Minibinder mutations against a DUF1499 protein

The target is a bacterial DUF1499 domain-containing protein.

Target sequence: MPLPFLRGRPRNIGLLNGRLNACPSSPNCVSSDAVTARHAIDPLHLSIAPAAAWISAVTAVRTSVRTRIVTETPDYLHAECTSALFGFVDDLELHLRPDEHIIAVRSASRLGYADFGVNRSRVEKLRAMLREQGVAS

Starting binder sequence: MSDSERRIRSLRRVIERYKPRNRRAFIRARRAGASEAELTEIARNAIRILVRAALERGMTDAEIEEALQKAFGLAPILQEVIEELRRQQ

The predicted pose of the binder on its target:
Amino acid sequence: MPLPFLRGRPRNIGLLNGRLNACPSSPNCVSSDAVTARHAIDPLHLSIAPAAAWISAVTAVRTSVRTRIVTETPDYLHAECTSALFGFVDDLELHLRPDEHIIAVRSASRLGYADFGVNRSRVEKLRAMLREQGVAS
Amino acid sequence: MSDSERRIRSLRRVIERYKPRNRRAFIRARRAGASEAELTEIARNAIRILVRAALERGMTDAEIEEALQKAFGLAPILQEVIEELRRQQ
Repeated sequence: MPLPFLRGRPRNIGLLNGRLNACPSSPNCVSSDAVTARHAIDPLHLSIAPAAAWISAVTAVRTSVRTRIVTETPDYLHAECTSALFGFVDDLELHLRPDEHIIAVRSASRLGYADFGVNRSRVEKLRAMLREQGVAS
Repeated sequence: MSDSERRIRSLRRVIERYKPRNRRAFIRARRAGASEAELTEIARNAIRILVRAALERGMTDAEIEEALQKAFGLAPILQEVIEELRRQQ
């Protein structure tokens, strides 16, 4: 098992064949691309033009506490979110899909087995913020 | 600095003091094969300690959420613990 001895950065961040990577079997991951109920979450359904929605979504992530954007492109975002309670790092990913009129989302913890609903709560809070702005439904 | 900002800063110092201990306890339990339910209870107990400290400071729910994790996360367990401890007042 030729894994790195230091596991600070997961290998499954980014796009694979134009989609977000699968969630591992552990319960500490949600993804709008997942089909398993444990991991499934709705994408961000957009109420305005996708490019404008993207700017708003990126701004919401950029201005969030304990959140650091690692990668940002016109259609993809990776941010690291650090929990106040344990200091664990979670990875938040957004993928703009204009043809589907959505932003696909994935939120996953790097360490631990249980995430206490944090990853799902993070995505739903982002959805609520964008809904208040009229950006998402 | 407002009184609200002072209370939040005060609780954040408590959070930072307990964070290494809470992290270590969680990792140790996971390595020992703790179930998801057992890990959840460890997290809930850590939250109880912090919420009790917040209630002693007279903090509102909004102040507690800002100090612990305002933007994203912790809401389900945090909300449950706040409700639990306020019922005990």

Every structure and binding outcome here comes from computation, and none from measurement.

Design 1. Q: What does L68Y+L74W, in binder helices 3 and 4, do to the starting sequence? A: Predicted binding is much weaker. In the parent sequence, the backbone of L68 hydrogen-bonds to target R66, and L74 grazes target L85, V118 and S121. With both leucines replaced, the binder has no reliable placement. The larger rings may crowd this edge of the site, though either mutation could be responsible. Neither is kept.

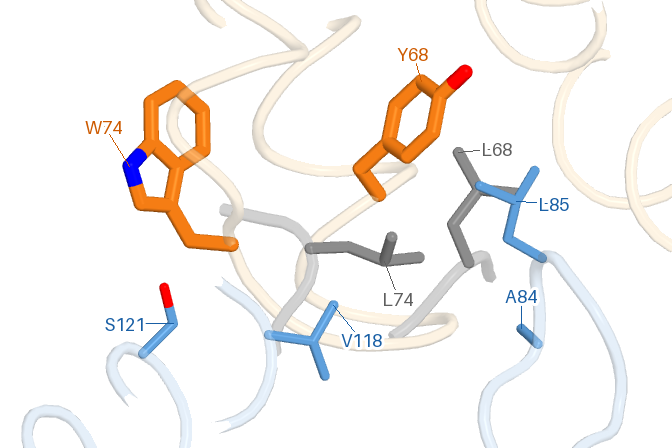
L68Y+L74W with target A84, L85, V118 and S121; close-ups show old side chains in gray, new ones in orange and target residues in blue. Throughout, dashed lines are the polar contacts of just the one model drawn; the discussion ignores those that don't recur across predictions.

Design 2. Q: How does R30V+L50R, in helices 1 and 2, fare? A: It gives much weaker predicted binding and is dropped. R30 originally rests against target G112, while L50 just reaches target L85. The variant's position is uncertain, but valine plausibly lacks arginine's reach, and the new arginine would bring a charge close to a hydrophobic side chain.

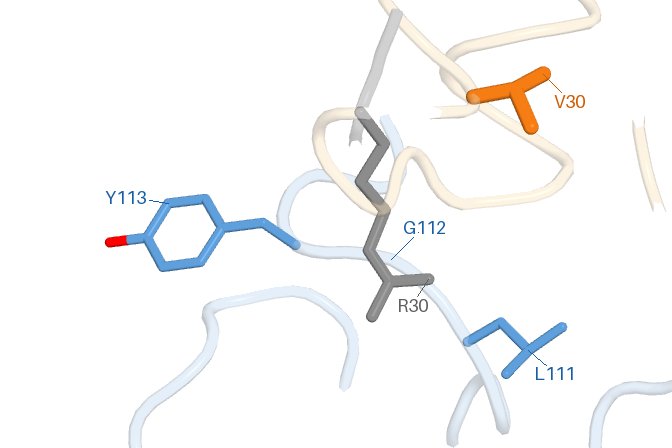
R30V with target L111, G112 and Y113.

Design 3. Q: What follows from N22H+F26Y, a turn apart on helix 1? A: Binding is predicted to be weaker, so the parent sequence stays. N22 and F26 both meet target F86, and F26 also contacts target F88 and F116. The new contacts cannot be read reliably. A tyrosine hydroxyl may be hard to accommodate among these phenylalanines, or histidine may fit poorly where asparagine sits.

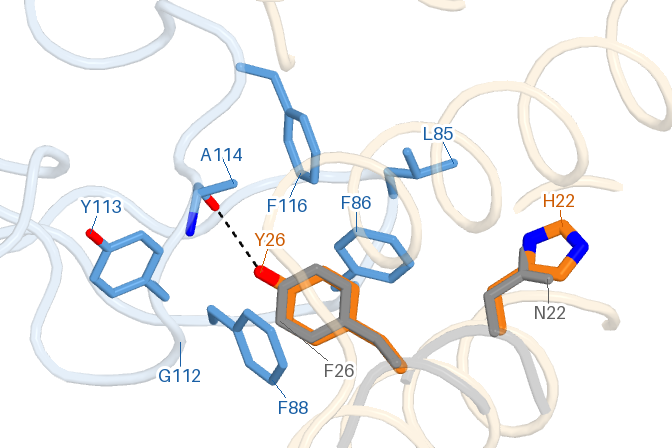
N22H+F26Y with target residues including F86, F88 and F116.

Design 4. Q: What if two lysines change, with K19Y+K70A? A: The result is weaker predicted binding, and the pair is set aside. In the parent sequence, K19 on helix 1 lies against target A84 and F86, while K70, in a loop, brushes target R66 and K125. No dependable arrangement emerges for the variant, and this design alone cannot separate the two mutations.

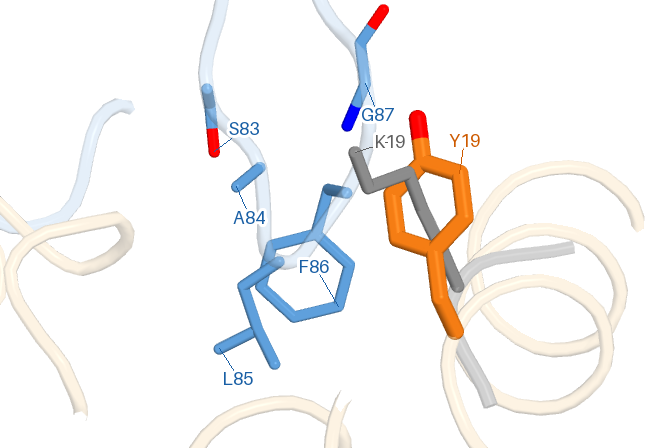
K19Y with target S83, A84, L85, F86 and G87.

Design 5. Q: How does L74F in helix 4 compare? A: Predicted binding is about the same. Leucine makes only glancing contact with target L85, V118 and S121, whereas F74 hydrogen-bonds to target S121 through its backbone. That bond does not involve the ring and brings no evident net gain, so the parent sequence keeps leucine.

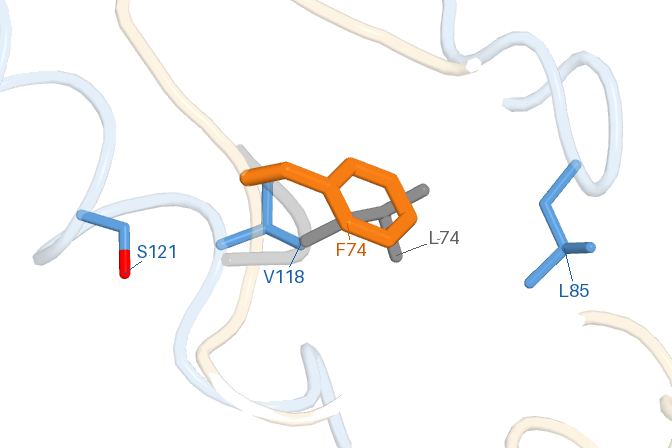
L74F with target L85, V118 and S121.

Design 6. Q: What is the effect of A43S in helix 2? A: Predicted binding becomes weaker, and alanine stays. Its methyl group sits against target F86 and F116, and with serine the binder cannot be placed with confidence. A likely reason is that a hydroxyl gives up water there without finding a good hydrogen-bond partner.

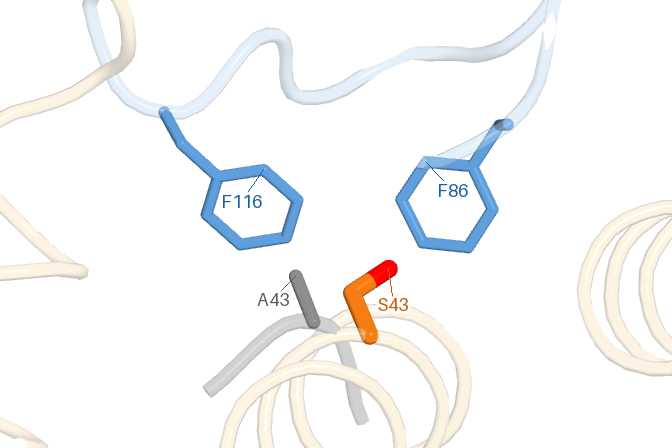
A43S with target F86 and F116.

Design 7. Q: What does K19Y do by itself? A: It makes predicted binding much weaker and is not kept. Lysine lies along target A84 and F86, and tyrosine leaves the binding position unresolved. A rigid ring may not fit where a slender, flexible chain does. The loss is larger than in design 4, which suggests that K70A softens it there.

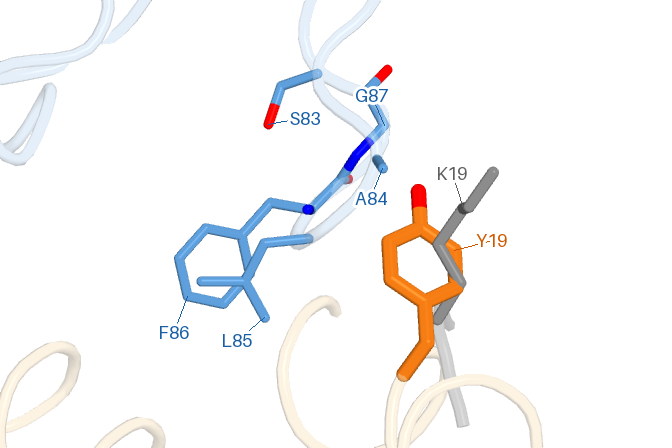
K19Y beside the target stretch from S83 to G87.

Design 8. Q: And K19N at the same position? A: Predicted binding is weaker, so lysine remains. The model gives no trustworthy picture of whether asparagine can meet target A84 and F86 as lysine does. Since a short amide and a large ring both fall behind, the position seems to favor lysine's flexible reach, its charge, or both.

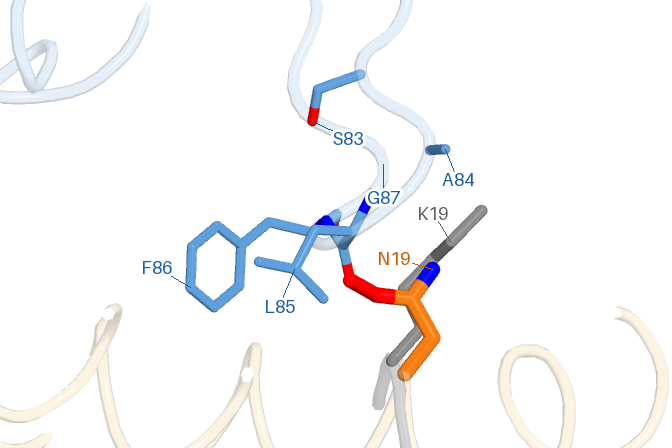
K19N with target S83, A84, L85, F86 and G87.

Design 9. Q: What happens with F72G, in the loop before helix 4? A: Predicted binding is stronger, and this becomes the parent sequence. F72 contacts target S64, R122, K125, L126 and M129, while G72 only skims target S121. The binder shifts, however, bringing K19 against target L85 and R30 against target L111 and Y113. Removing the ring, or making the loop more flexible, may let helix 1 settle more favorably. A side chain with extensive contacts is not necessarily helping.

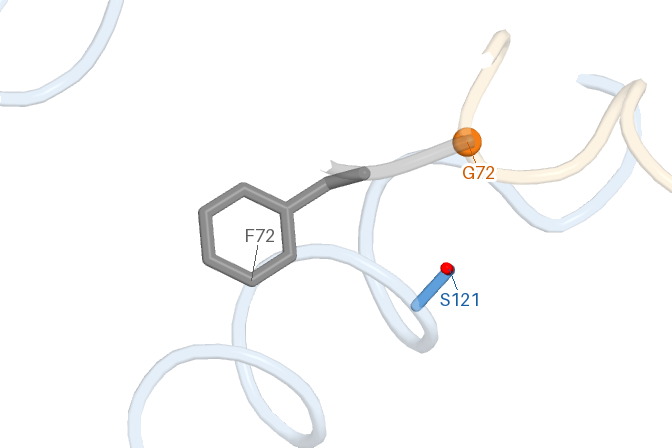
F72G with target S121, the earlier binder overlaid on the variant's pose.

Design 10. Q: How does K19N behave with G72 in place? A: Much weaker binding is predicted, and the mutation is dropped. In this parent sequence, K19 hydrogen-bonds to the backbone of target A84 and touches target L85, F86 and G87. The variant has no well-defined placement, plausibly because asparagine is too short to span that stretch.

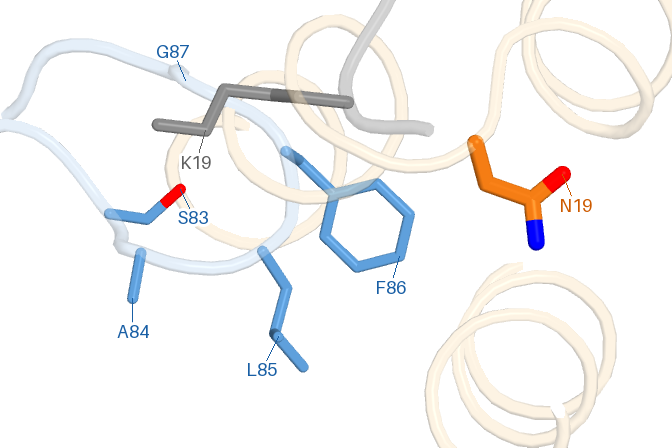
K19N overlaid on the parent's pose, with target S83 through G87.

Design 11. Q: What comes of A43S+A46R, both in helix 2? A: Predicted binding is weaker, and neither is carried forward. S43 retains alanine's contacts with target F86 and F116, and R46 reaches target F86 where A46 has no consistent partner. Elsewhere, binder F26, I27 and T40 gain contacts with target G112, L111 and F116, respectively. But F26 leaves target F86 and F116, and binder R30 leaves target L111. The lost aromatic packing may outweigh the additions.

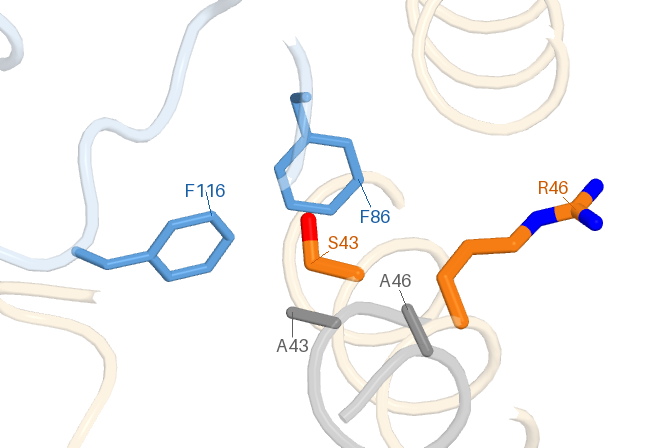
A43S+A46R with target F86 and F116.

Design 12. Q: How does helix 1 respond to R23I+I27L? A: The design has much weaker predicted binding and is set aside. R23 hydrogen-bonds to the backbone of target F86 and lies against target F86 and F88, with I27 also meeting F88. The variant's contacts are uncertain. An isoleucine side chain cannot supply that hydrogen bond, though the change of shape at position 27 may also matter.

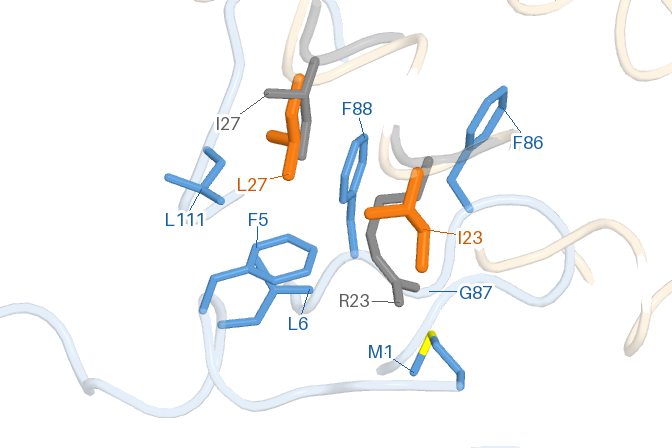
R23I+I27L with target residues including F86, G87, F88 and L111.

Design 13. Q: What does N22G do in helix 1? A: Predicted binding comes out weaker, so asparagine stays. N22 rests on target F86, and without its side chain the binder finds no clear position. Glycine removes that contact surface and tends to loosen helices, either of which could explain the loss.

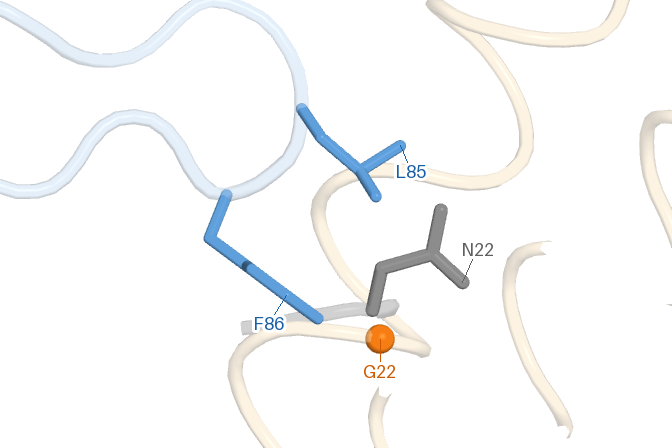
N22G with target L85 and F86.

Design 14. Q: What about N22Q+R30M on the same helix? A: Binding is predicted to be much weaker, and the parent sequence is retained. There, N22 meets target F86, and R30 meets target L111 and Y113. The modelled complex is too uncertain to show what replaces these contacts. Glutamine lengthens the amide side chain and methionine removes a charge, so exact fit or charge may matter, but the effects are not separated.

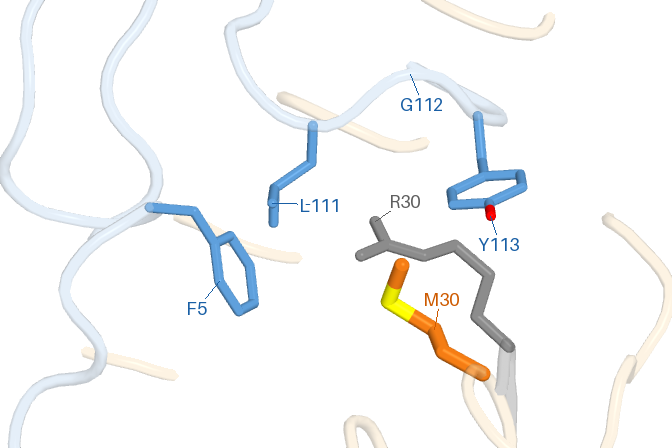
R30M overlaid on the parent's pose, with target F5, L111, G112 and Y113.

Design 15. Q: How does L39Q+G73D, in helices 2 and 4, turn out? A: Predicted binding is weaker, and both are dropped. L39 lightly touches target A114 and F116, and G73 lies just within reach of target F116, G117, V118 and S121. Q39 sits more firmly against target A114, and D73 against target G117. Closer contact may not repay the cost of drawing polar groups out of water onto a largely nonpolar patch.

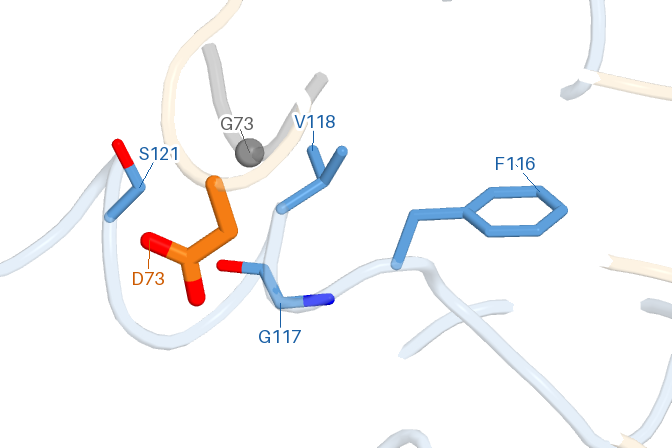
G73D with target F116, G117, V118 and S121.

Design 16. Q: What does L74F do now that position 72 is glycine? A: Predicted binding is essentially unchanged, and leucine stays. L74 contacts target F116, while F74 also reaches target L85 and F86, and binder F26 picks up target Y113. The contacts do not explain why the broader packing brings no advantage.

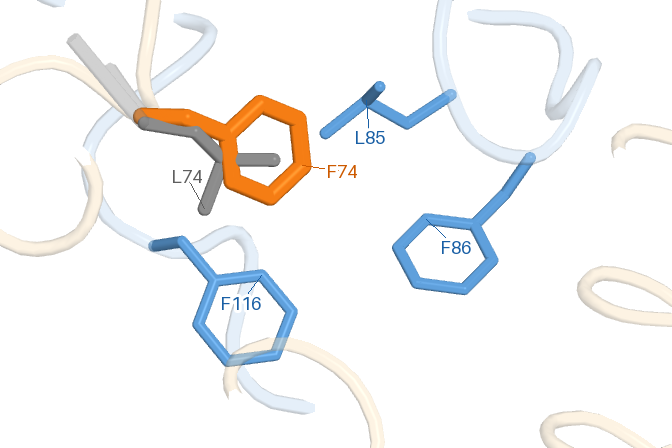
L74F with target L85, F86 and F116.

Design 17. Q: What results from E36Y+K70V, in helix 2 and the loop before helix 4? A: Predicted binding is much stronger, making this the parent sequence. E36 contacts target A114, and Y36 extends that to target F116. K70 has no stable partner, whereas V70 sits against target L85. The backbone of binder Q69 now hydrogen-bonds to target R66, and binder G73 bonds with target F116, backbone to backbone. Binder K19 loses its bond to target A84 and its contact with target L85. Trading charged side chains for ones that cover nonpolar surface probably helps, but neither mutation can be credited alone.

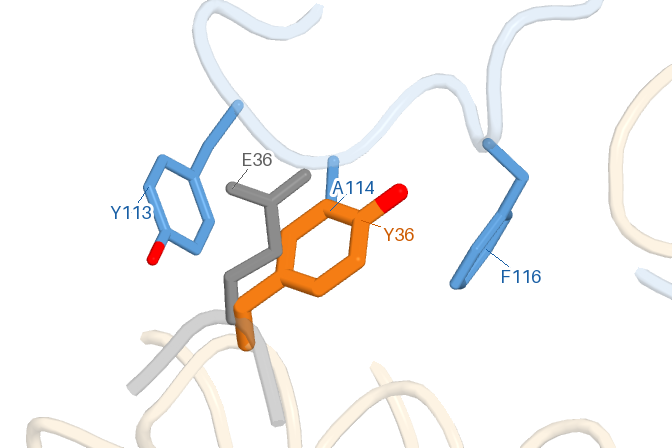
E36Y with target Y113, A114 and F116.

Design 18. Q: How does L39I in helix 2 compare? A: It gives weaker predicted binding and is not kept. Leucine only grazes target A114 and F116, while isoleucine presses against target Y113 and F116, and binder K19 regains its bond to the backbone of target A84. These contacts do not account for the loss. Isoleucine branches closer to the backbone, which may suit the helix less well.

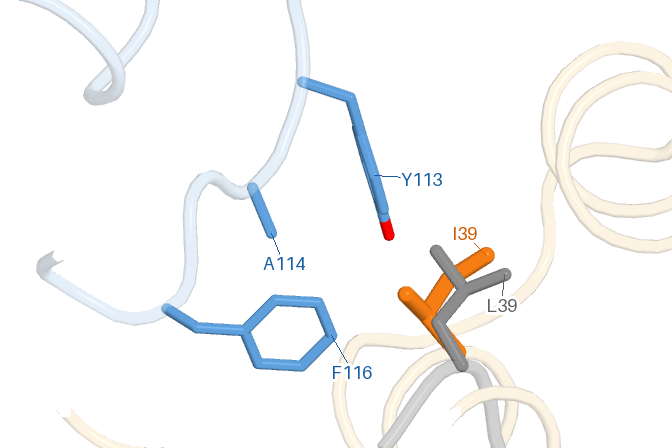
L39I with target Y113, A114 and F116.

The best sequence overall is design 17, which carries E36Y+K70V+F72G and has much stronger predicted binding than the start.

Final binder sequence: MSDSERRIRSLRRVIERYKPRNRRAFIRARRAGASYAELTEIARNAIRILVRAALERGMTDAEIEEALQVAGGLAPILQEVIEELRRQQ

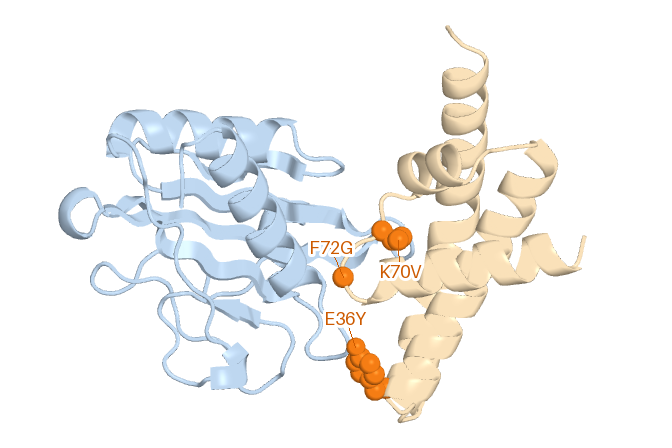
The whole final complex, with the target in pale blue, the binder in pale orange and the side chains that differ from the start as orange spheres.

The predictions favor a binder that covers the target's hydrophobic L85, F86, F88 and F116. On binder helix 1, that means long, positively charged K19 and R23, a compact amide at N22, an aromatic F26 and an aliphatic I27, with R30 reaching target Y113. The evidence is most direct for K19 and N22, since the others change only in pairs. On helix 2, the preferred design has tyrosine at 36 and leucine at 39, small alanines at 43 and 46 against target F86, and I47 against target L85.

Around the binder's loop, the predictions favor nonpolar V70, tested together with Y36, and glycine over phenylalanine at 72. In that arrangement, the backbones of binder Q69, G72 and G73 hydrogen-bond to target R66, S121 and F116, respectively. Binder position 74 accepts leucine or phenylalanine about equally.

The predictions disfavor tyrosine or asparagine at binder position 19, glycine at 22, isoleucine at 39 and serine at 43, as well as the paired mutations that bring new polar or charged groups to 39, 46, 50 or 73. Added contacts alone are a poor guide, and the favored design gains nonpolar packing and backbone hydrogen bonds while keeping binder F26 among the target's phenylalanines.